Engineer: The target is a putative cysteine protease, or possibly one domain of it: MVNLPVPYLSQNDNQNNPSGSCNVTSMAMVCKFLHPSRNFGKTNKSEQLEDFIYRDFLNRGLSRHNPHDMDEWFKLNKVASVFDGSATLEDIKAHLDRGYPVIIHGYFTAFGHIVVVTGYDETGLIINDPYGEYPYKNWNTGEGVHYSYDLINRTCNIDGIWAHFPFIED

The starting design is a nanobody: EVQLQESGGGLVQAGGSLRLSCAASGSNFRIMVFGWYRQAPGKQREVVAVIDGEGDTDYVDSVKGRFTISRDNAKNTVYLQMNSLKPEDTAVYYCNVNSPPPRFINEWGKGTLVTVSS

Here is the predicted structure of the unmutated complex.
Amino acid sequence: MVNLPVPYLSQNDNQNNPSGSCNVTSMAMVCKFLHPSRNFGKTNKSEQLEDFIYRDFLNRGLSRHNPHDMDEWFKLNKVASVFDGSATLEDIKAHLDRGYPVIIHGYFTAFGHIVVVTGYDETGLIINDPYGEYPYKNWNTGEGVHYSYDLINRTCNIDGIWAHFPFIED
Amino acid sequence: EVQLQESGGGLVQAGGSLRLSCAASGSNFRIMVFGWYRQAPGKQREVVAVIDGEGDTDYVDSVKGRFTISRDNAKNTVYLQMNSLKPEDTAVYYCNVNSPPPRFINEWGKGTLVTVSS
């Protein structure tokens, strides 16, 4: 059982595209966890980190929709990360066991959604979901929600899991 | 497998207009995310515009208000309407597609040259 204390961020209060900003919001949660004192070049203290990341993608000529550009953004901002378009649950658990969160894609919404895996137990993954708690019926927080392995396999693991594996280099 | 074919590039005078097309082959066009990128000589490739499966769009600031990305799901084609062209818009323009699971796709067209003369 792993349960990493990843700071929760909601996409629903973002200035930039709240309905479509799960990608940068998930990246911001990972950034805050791995590098809590780093500002990533954000100079406006009143701006949320995820709103800065949104603008910084465009300023760097990157698309927040492209997983290779997400990895490039991490590298340009000195966050070590590896993207695997076909990861396994075992890969994800091994990364969590090392003390690092994982960003994954899943069909929690019709066109796809991005969330942060913060831990696991015998029955599922523990997740910070920037949109809220699947199936999004109530006004429930997405902080530390438990998604069963059956749900994960149906929504995220159709032909391998689209996963980003951020970590700390020595 | 998705293949992309760009067309519509060419030489145009500053202030002019051009429409780029990107025809996509393959299935699942409706869920795919398309983008136009460009690369000027000696510069890194940069995003110009992106459109997702729901029709939501993003633009780099330098083209906002001048360029419009659109998609025609019936024709499996993505467009970039470029108005008020400037010499700094001169580049090779690339169509990109990525698709979330069940099968991750990240494919690029061969590019089409746009030259804007003063």

How does it sit?

Analyst: Every structure and outcome here is computed, with no experimental check, and numbering is sequential along each chain. In CDR3, the binder's P100, P101 and P102 lie along target H105, Y107, I158 and W162, while its F104 and N106 meet the area around target H68. Binder I31 and E54 rest against target F111, and binder V33 and V50 against target H65. In CDR2, D56 hydrogen-bonds to target N17, while D58 hydrogen-bonds to target Y54 and forms a salt bridge with target R64. Framework residues Y37 and V47 bond to target D69 and G61, respectively.

Engineer: What's the verdict on E54M with D58Y?

Analyst: Unfavourable, with weaker predicted binding. Both changes remove acids from CDR2, and tyrosine cannot replace the salt bridge to target R64. That may be the cost, but the changes come together and the modelled placement is too uncertain to read new contacts. The starting design remains the current lead.

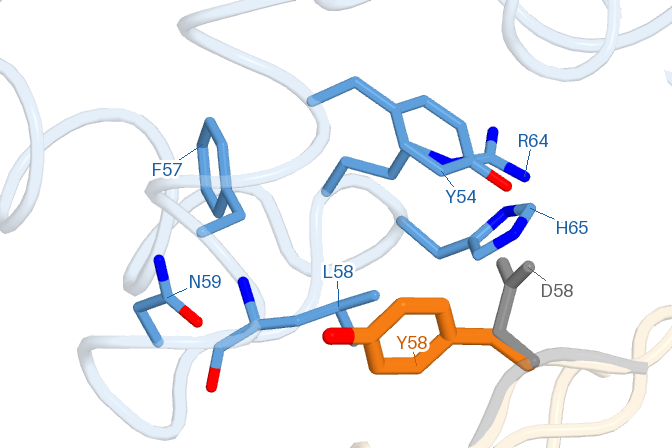
Binder D58Y near target Y54 and R64, with the variant laid onto the earlier pose, the old side chain gray, the new one orange and target residues blue. Each close-up shows one of several predicted models, with close polar atoms joined by dashes; a bond that most other predictions lack is treated as absent in the text.

Engineer: Would E54R with P101F help or hurt the interaction with the target?

Analyst: Help, and greatly, in the prediction. In CDR2, R54 keeps the contact with target F111 and adds a hydrogen bond to the backbone of target S19. In CDR3, F101 retains proline's contacts and extends to target G106, C156 and I158, plausibly filling a hydrophobic patch better. Binder D56 also bonds to target S19, while the framework bonds to target D69 and G61 disappear. Neither change can take sole credit, and both enter the current lead.

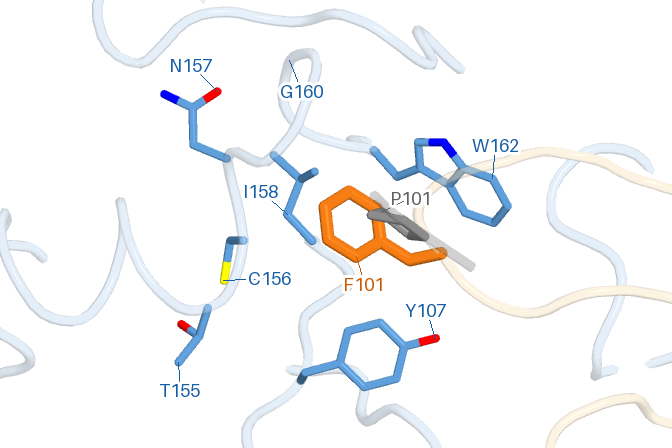
Binder P101F beside target Y107, C156, I158 and W162.

Engineer: Should I expect S99G with F101M to boost binding?

Analyst: Yes, a boost is predicted. CDR3 position 99 only grazes target W162 either way. Binder M101 gives up target C156 and I158 but keeps H105, G106, W162 and the backbone bond to Y107. A flexible methionine may fit more easily, or glycine may relax the loop; the contacts don't settle it. Both changes carry forward.

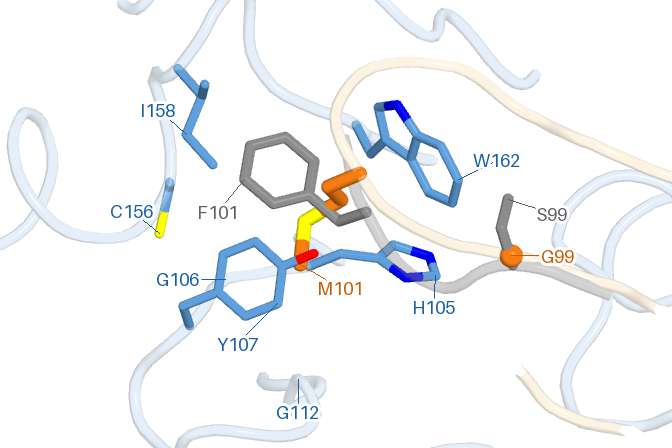
Binder F101M and S99G with target H105, Y107 and W162.

Engineer: What do T57I and G99N do to the strength of the complex?

Analyst: Nothing notable, as modelled. CDR2 position 57 bonds to target N17 through its backbone, which isoleucine does too, and binder N99 stays marginal to target W162. Binder P100 picks up target Y107 and binder M101 reaches target C156, without evident benefit. The current lead stays.

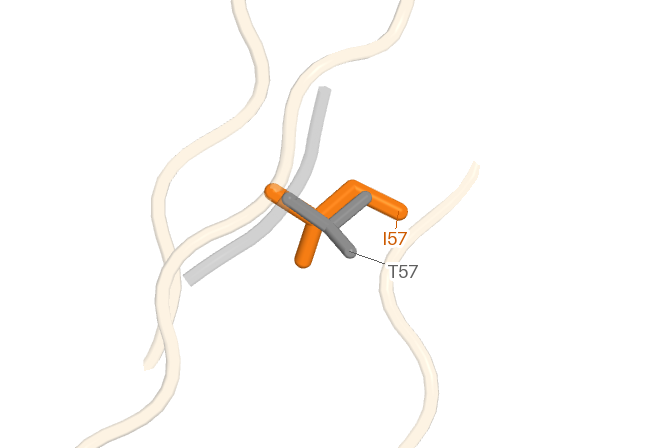
Binder T57I, with no target residue close enough to draw.

Engineer: What happens to affinity when R103H is introduced into the binder?

Analyst: Predicted affinity holds steady. The CDR3 arginine only skims target W162, whereas histidine touches and hydrogen-bonds to target D159. Such a bond may merely replace one to water. The change isn't kept.

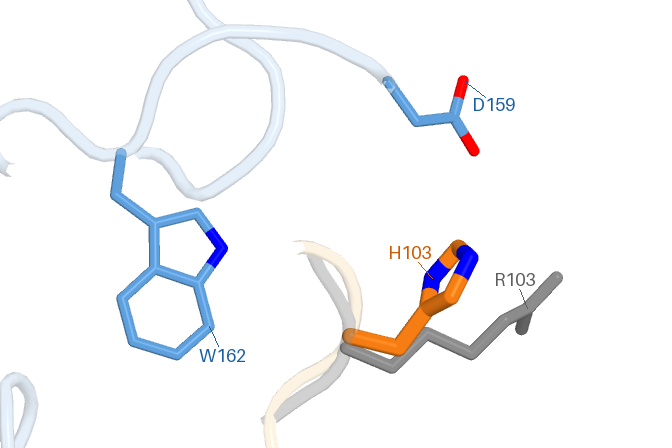
Binder R103H near target D159 and W162.

Engineer: Would ordering F104Q give me a better binder than I have now?

Analyst: No, a much worse one is predicted. This CDR3 phenylalanine nestles against target N66, P67, H68 and W162. Glutamine bonds to target H68 and touches F83, but loses the others, suggesting that the broad nonpolar ring matters. Binder D56 and D58 also lose their bonds to target S19 and N17, while the starting framework bonds return. The current lead keeps F104.

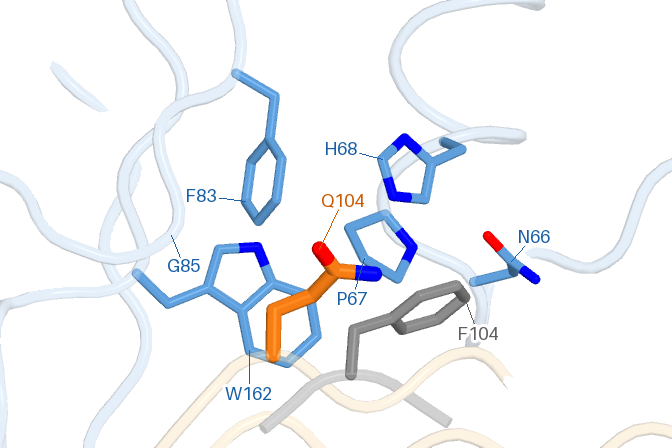
Binder F104Q among target P67, H68, F83 and W162.

Engineer: What's the verdict on T57S with N106Y?

Analyst: Strongly unfavourable for predicted binding. Binder S57 loses the backbone bond to target N17. In CDR3, where asparagine now hardly reaches target N66, tyrosine bonds to it and leans on target H68. Again the framework gains bonds as binder D56 and D58 let go of target S19 and N17. The binder seems to shift at CDR2's expense, though either change could be responsible. Both are dropped.

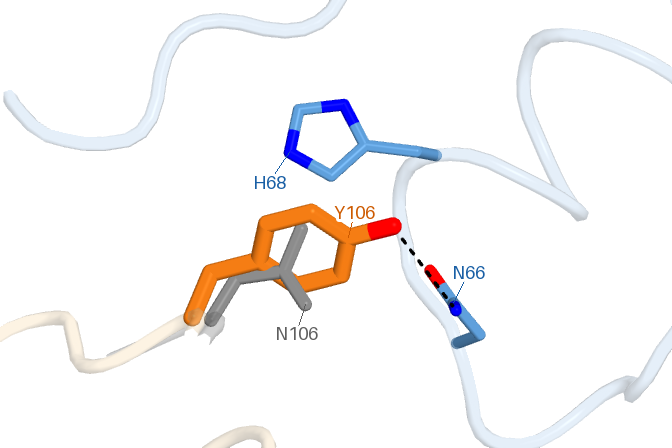
Binder N106Y near target N66 and H68, with the old binder laid onto the new pose.

Engineer: Would D56N help or hurt the interaction?

Analyst: Hurt, badly, according to the prediction. The CDR2 aspartate hydrogen-bonds to target S19, while asparagine only brushes S19 and N17. Binder D58 also loses target N17, and binder M101 loses target H105. The two side chains are similar in size, so the charged carboxylate is probably the better acceptor here. D56 stays.

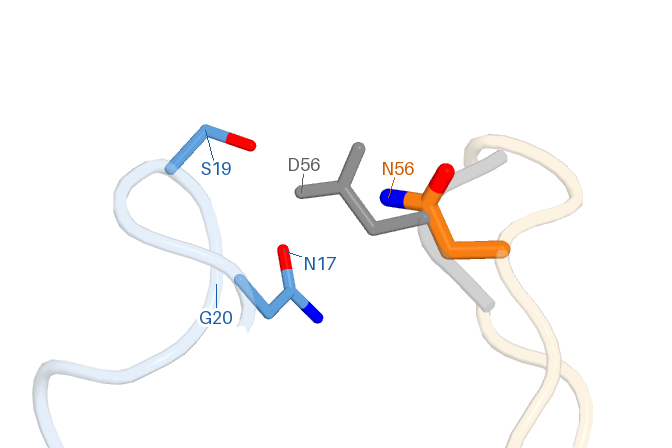
Binder D56N beside target N17, S19 and G20.

Engineer: Should I expect N98V to boost binding?

Analyst: No, expect a steep decline. At the base of CDR3, asparagine is only just within reach of target S63 and N66. Valine settles against target N66 and W162, but the CDR2 bonds to target S19 and N17 give way to the starting framework bonds. Branching next to the backbone may push the binder into a less favourable position. The change is dropped.

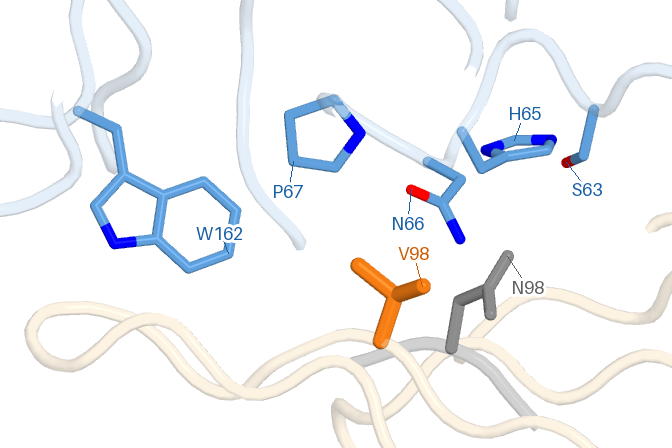
Binder N98V near target H65, N66 and W162.

Engineer: What do R30K and N106P do to the strength of the complex?

Analyst: Weaken it sharply, in the prediction, and leave the binding position uncertain. Binder R30, in CDR1, and N106 have only glancing contacts with target F111 and N66, respectively, so lost contacts explain little. Proline could distort CDR3, but its effect isn't isolated. The current lead stands.

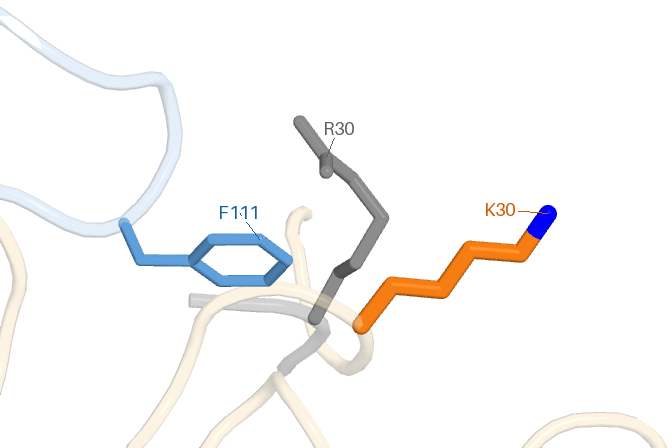
Binder R30K near target F111.

Engineer: What happens to affinity with I31V and N98D?

Analyst: Predicted affinity falls a long way, and no dependable placement emerges. Valine shortens the CDR1 side chain that rests on target F111, while aspartate puts a charge near target S63 and N66, where it might be costly to bury. Either could contribute, and neither is kept.

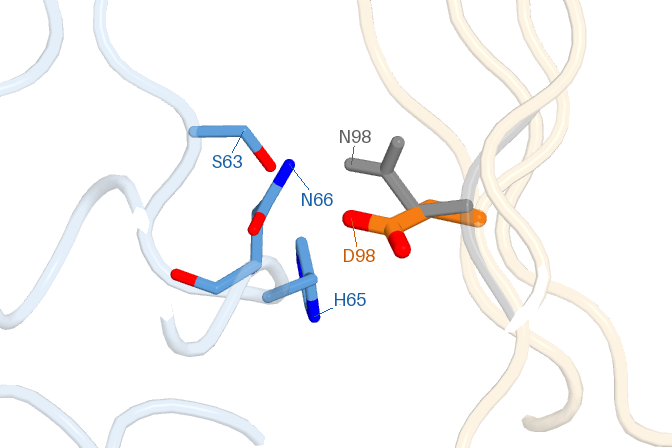
Binder N98D near target S63, H65 and N66.

Engineer: Would ordering N98L give me a better binder?

Analyst: Yes, a better binder is predicted. Leucine turns asparagine's faint contacts into packing against target H65 and N66. It branches farther from the backbone than valine and reaches H65, so shape seems to matter as well as hydrophobicity. N98L joins the current lead.

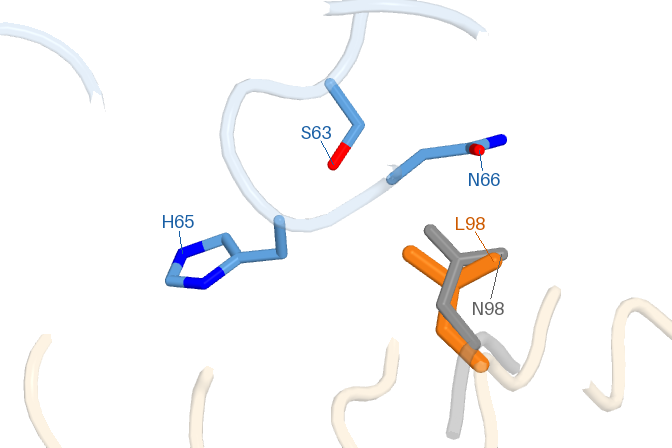
Binder N98L beside target S63, H65 and N66.

Engineer: What's the verdict on V33L with M101Y?

Analyst: Unfavourable, with far weaker predicted binding. In CDR1, L33 meets target H65 as valine does. Binder Y101 hydrogen-bonds to the target backbone around C156 to G160, but leaves target H105 and G106, and binder T57 and D58 lose target N17. Added bulk at either site may pull CDR2 away. Both changes are dropped.

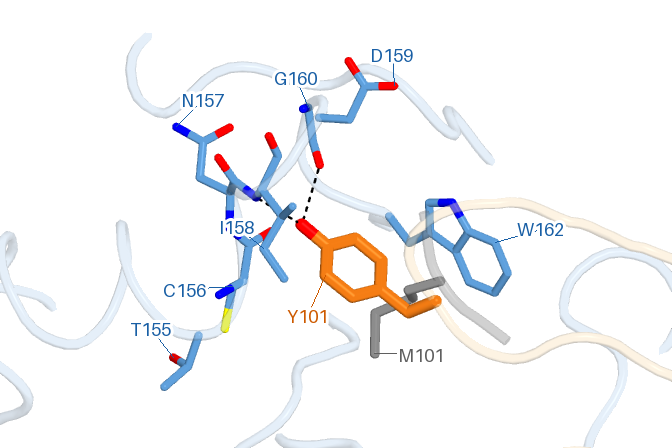
Binder M101Y beside target C156, N157, I158, G160 and W162.

Engineer: Would D52G with R103F help or hurt?

Analyst: Hurt considerably, as computed. Glycine removes the CDR2 side chain lying against target H65, and binder F103 only skirts target D159 and W162. Binder D56 trades target S19 for a salt bridge with target R64, while binder R54 bonds to target T109. Glycine may let CDR2 rearrange, though phenylalanine's share is unknown. The current lead is unchanged.

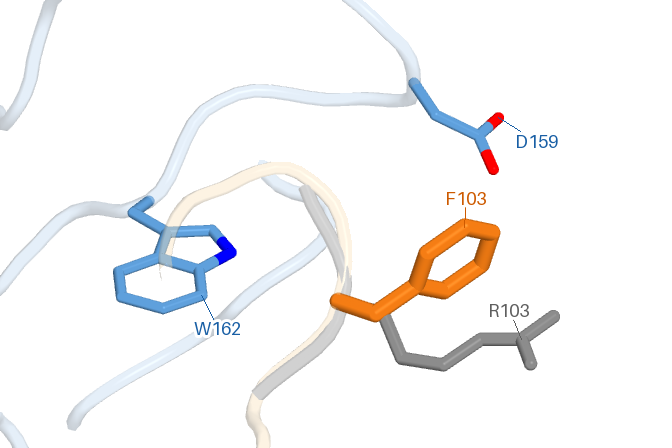
Binder R103F near target D159 and W162.

Engineer: Should I expect D58Y alone to boost binding?

Analyst: No, expect a large decline, with no reliable pose. In the current lead, this aspartate hydrogen-bonds to target N17 and Y54 and pairs with target R64. A bulky, neutral ring probably cannot sustain that network, and here the change is isolated. D58 stays.

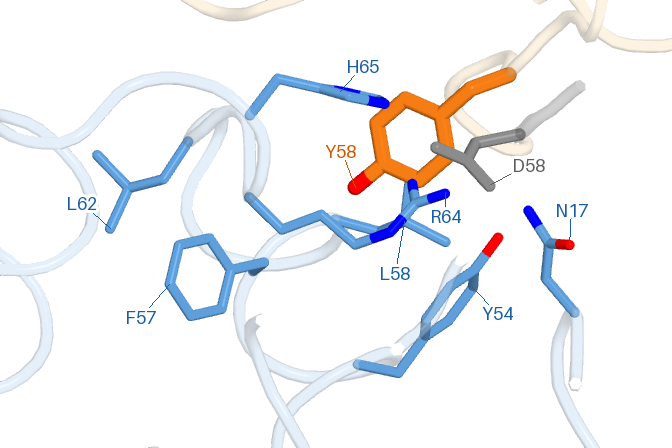
Binder D58Y among target N17, Y54, L58 and R64.

Engineer: What do R54T and D58N do to the strength of the complex?

Analyst: Weaken it greatly, by prediction, with the placement unresolved. Threonine has less reach than the arginine lying against target F111. Asparagine keeps aspartate's size but not its charge for target R64. That fits a need for an acid, although R54T clouds the comparison. Neither is kept.

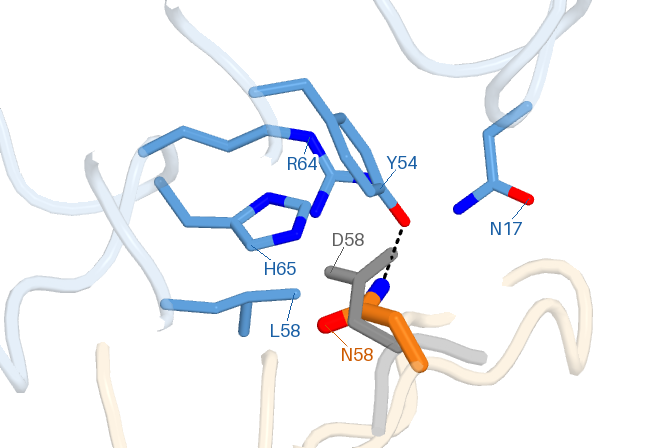
Binder D58N near target N17, Y54 and R64.

Engineer: What happens to affinity with G53P and D58E?

Analyst: Predicted affinity falls. In CDR2, proline makes fuller contact with target F111 than glycine does. Binder E58 keeps target Y54 and the salt bridge to R64 and touches target L58, but loses N17. The longer acid may fit less well, or proline may strain the loop. The current lead stands.

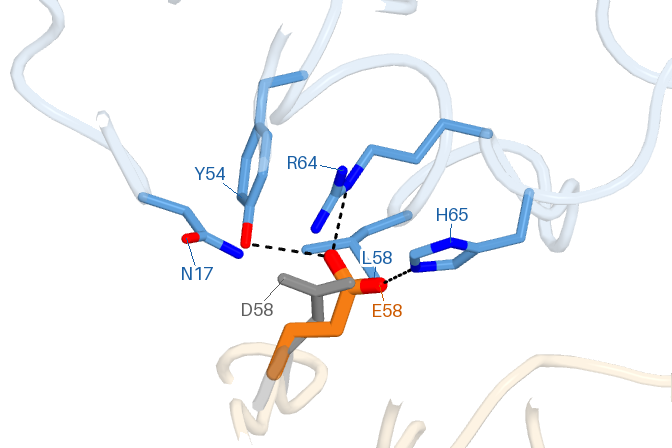
Binder D58E among target N17, Y54, L58 and R64.

Engineer: Would ordering R54E with M101P give me a better binder?

Analyst: No, a far worse one is expected. Both restore starting residues. Binder E54 still touches target F111, but binder P101 loses target G106, and binder T57 and D58 lose target N17. This supports the earlier gain from changing these positions together, without separating them. Both changes are dropped.

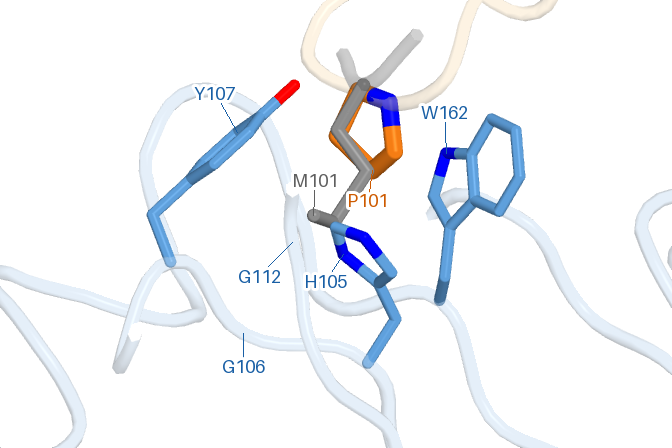
Binder M101P beside target H105, G106, Y107 and W162.

Engineer: Which design comes out best, and what does this target want?

Analyst: The best carries E54R, N98L, S99G and P101M: EVQLQESGGGLVQAGGSLRLSCAASGSNFRIMVFGWYRQAPGKQREVVAVIDGRGDTDYVDSVKGRFTISRDNAKNTVYLQMNSLKPEDTAVYYCNVLGPMPRFINEWGKGTLVTVSS

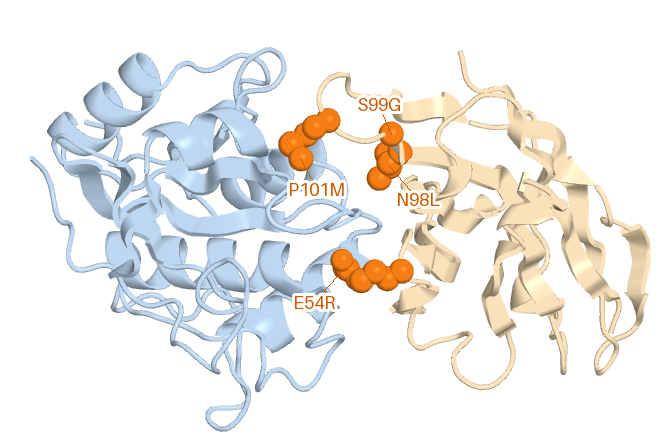
The whole final complex, with the target pale blue, the binder pale orange and side chains that differ from the start as orange spheres.

Analyst: Its interface is confidently modelled, and its predicted binding is far better than the starting design's.

The predictions favour short acids in CDR2: D56 for target S19, and D58 for target N17, Y54 and R64. In CDR3 they favour hydrophobic side chains of the right shape: leucine at 98 against target H65 and N66, methionine at 101 along target H105 to Y107 and W162, and phenylalanine at 104 over target P67, H68 and W162. Binder I31 and R54 cover target F111, binder V33 and D52 meet target H65, and binder P102 bonds through its backbone to target W162. Support for R54, G99 and M101 comes only from paired changes.

They disfavour neutralising binder D56, a bulky ring at 58, valine at 98 and glutamine at 104. Avoid buying new contacts at the expense of CDR2's hold on target N17 and S19, a trade that repeatedly accompanies weaker predicted binding.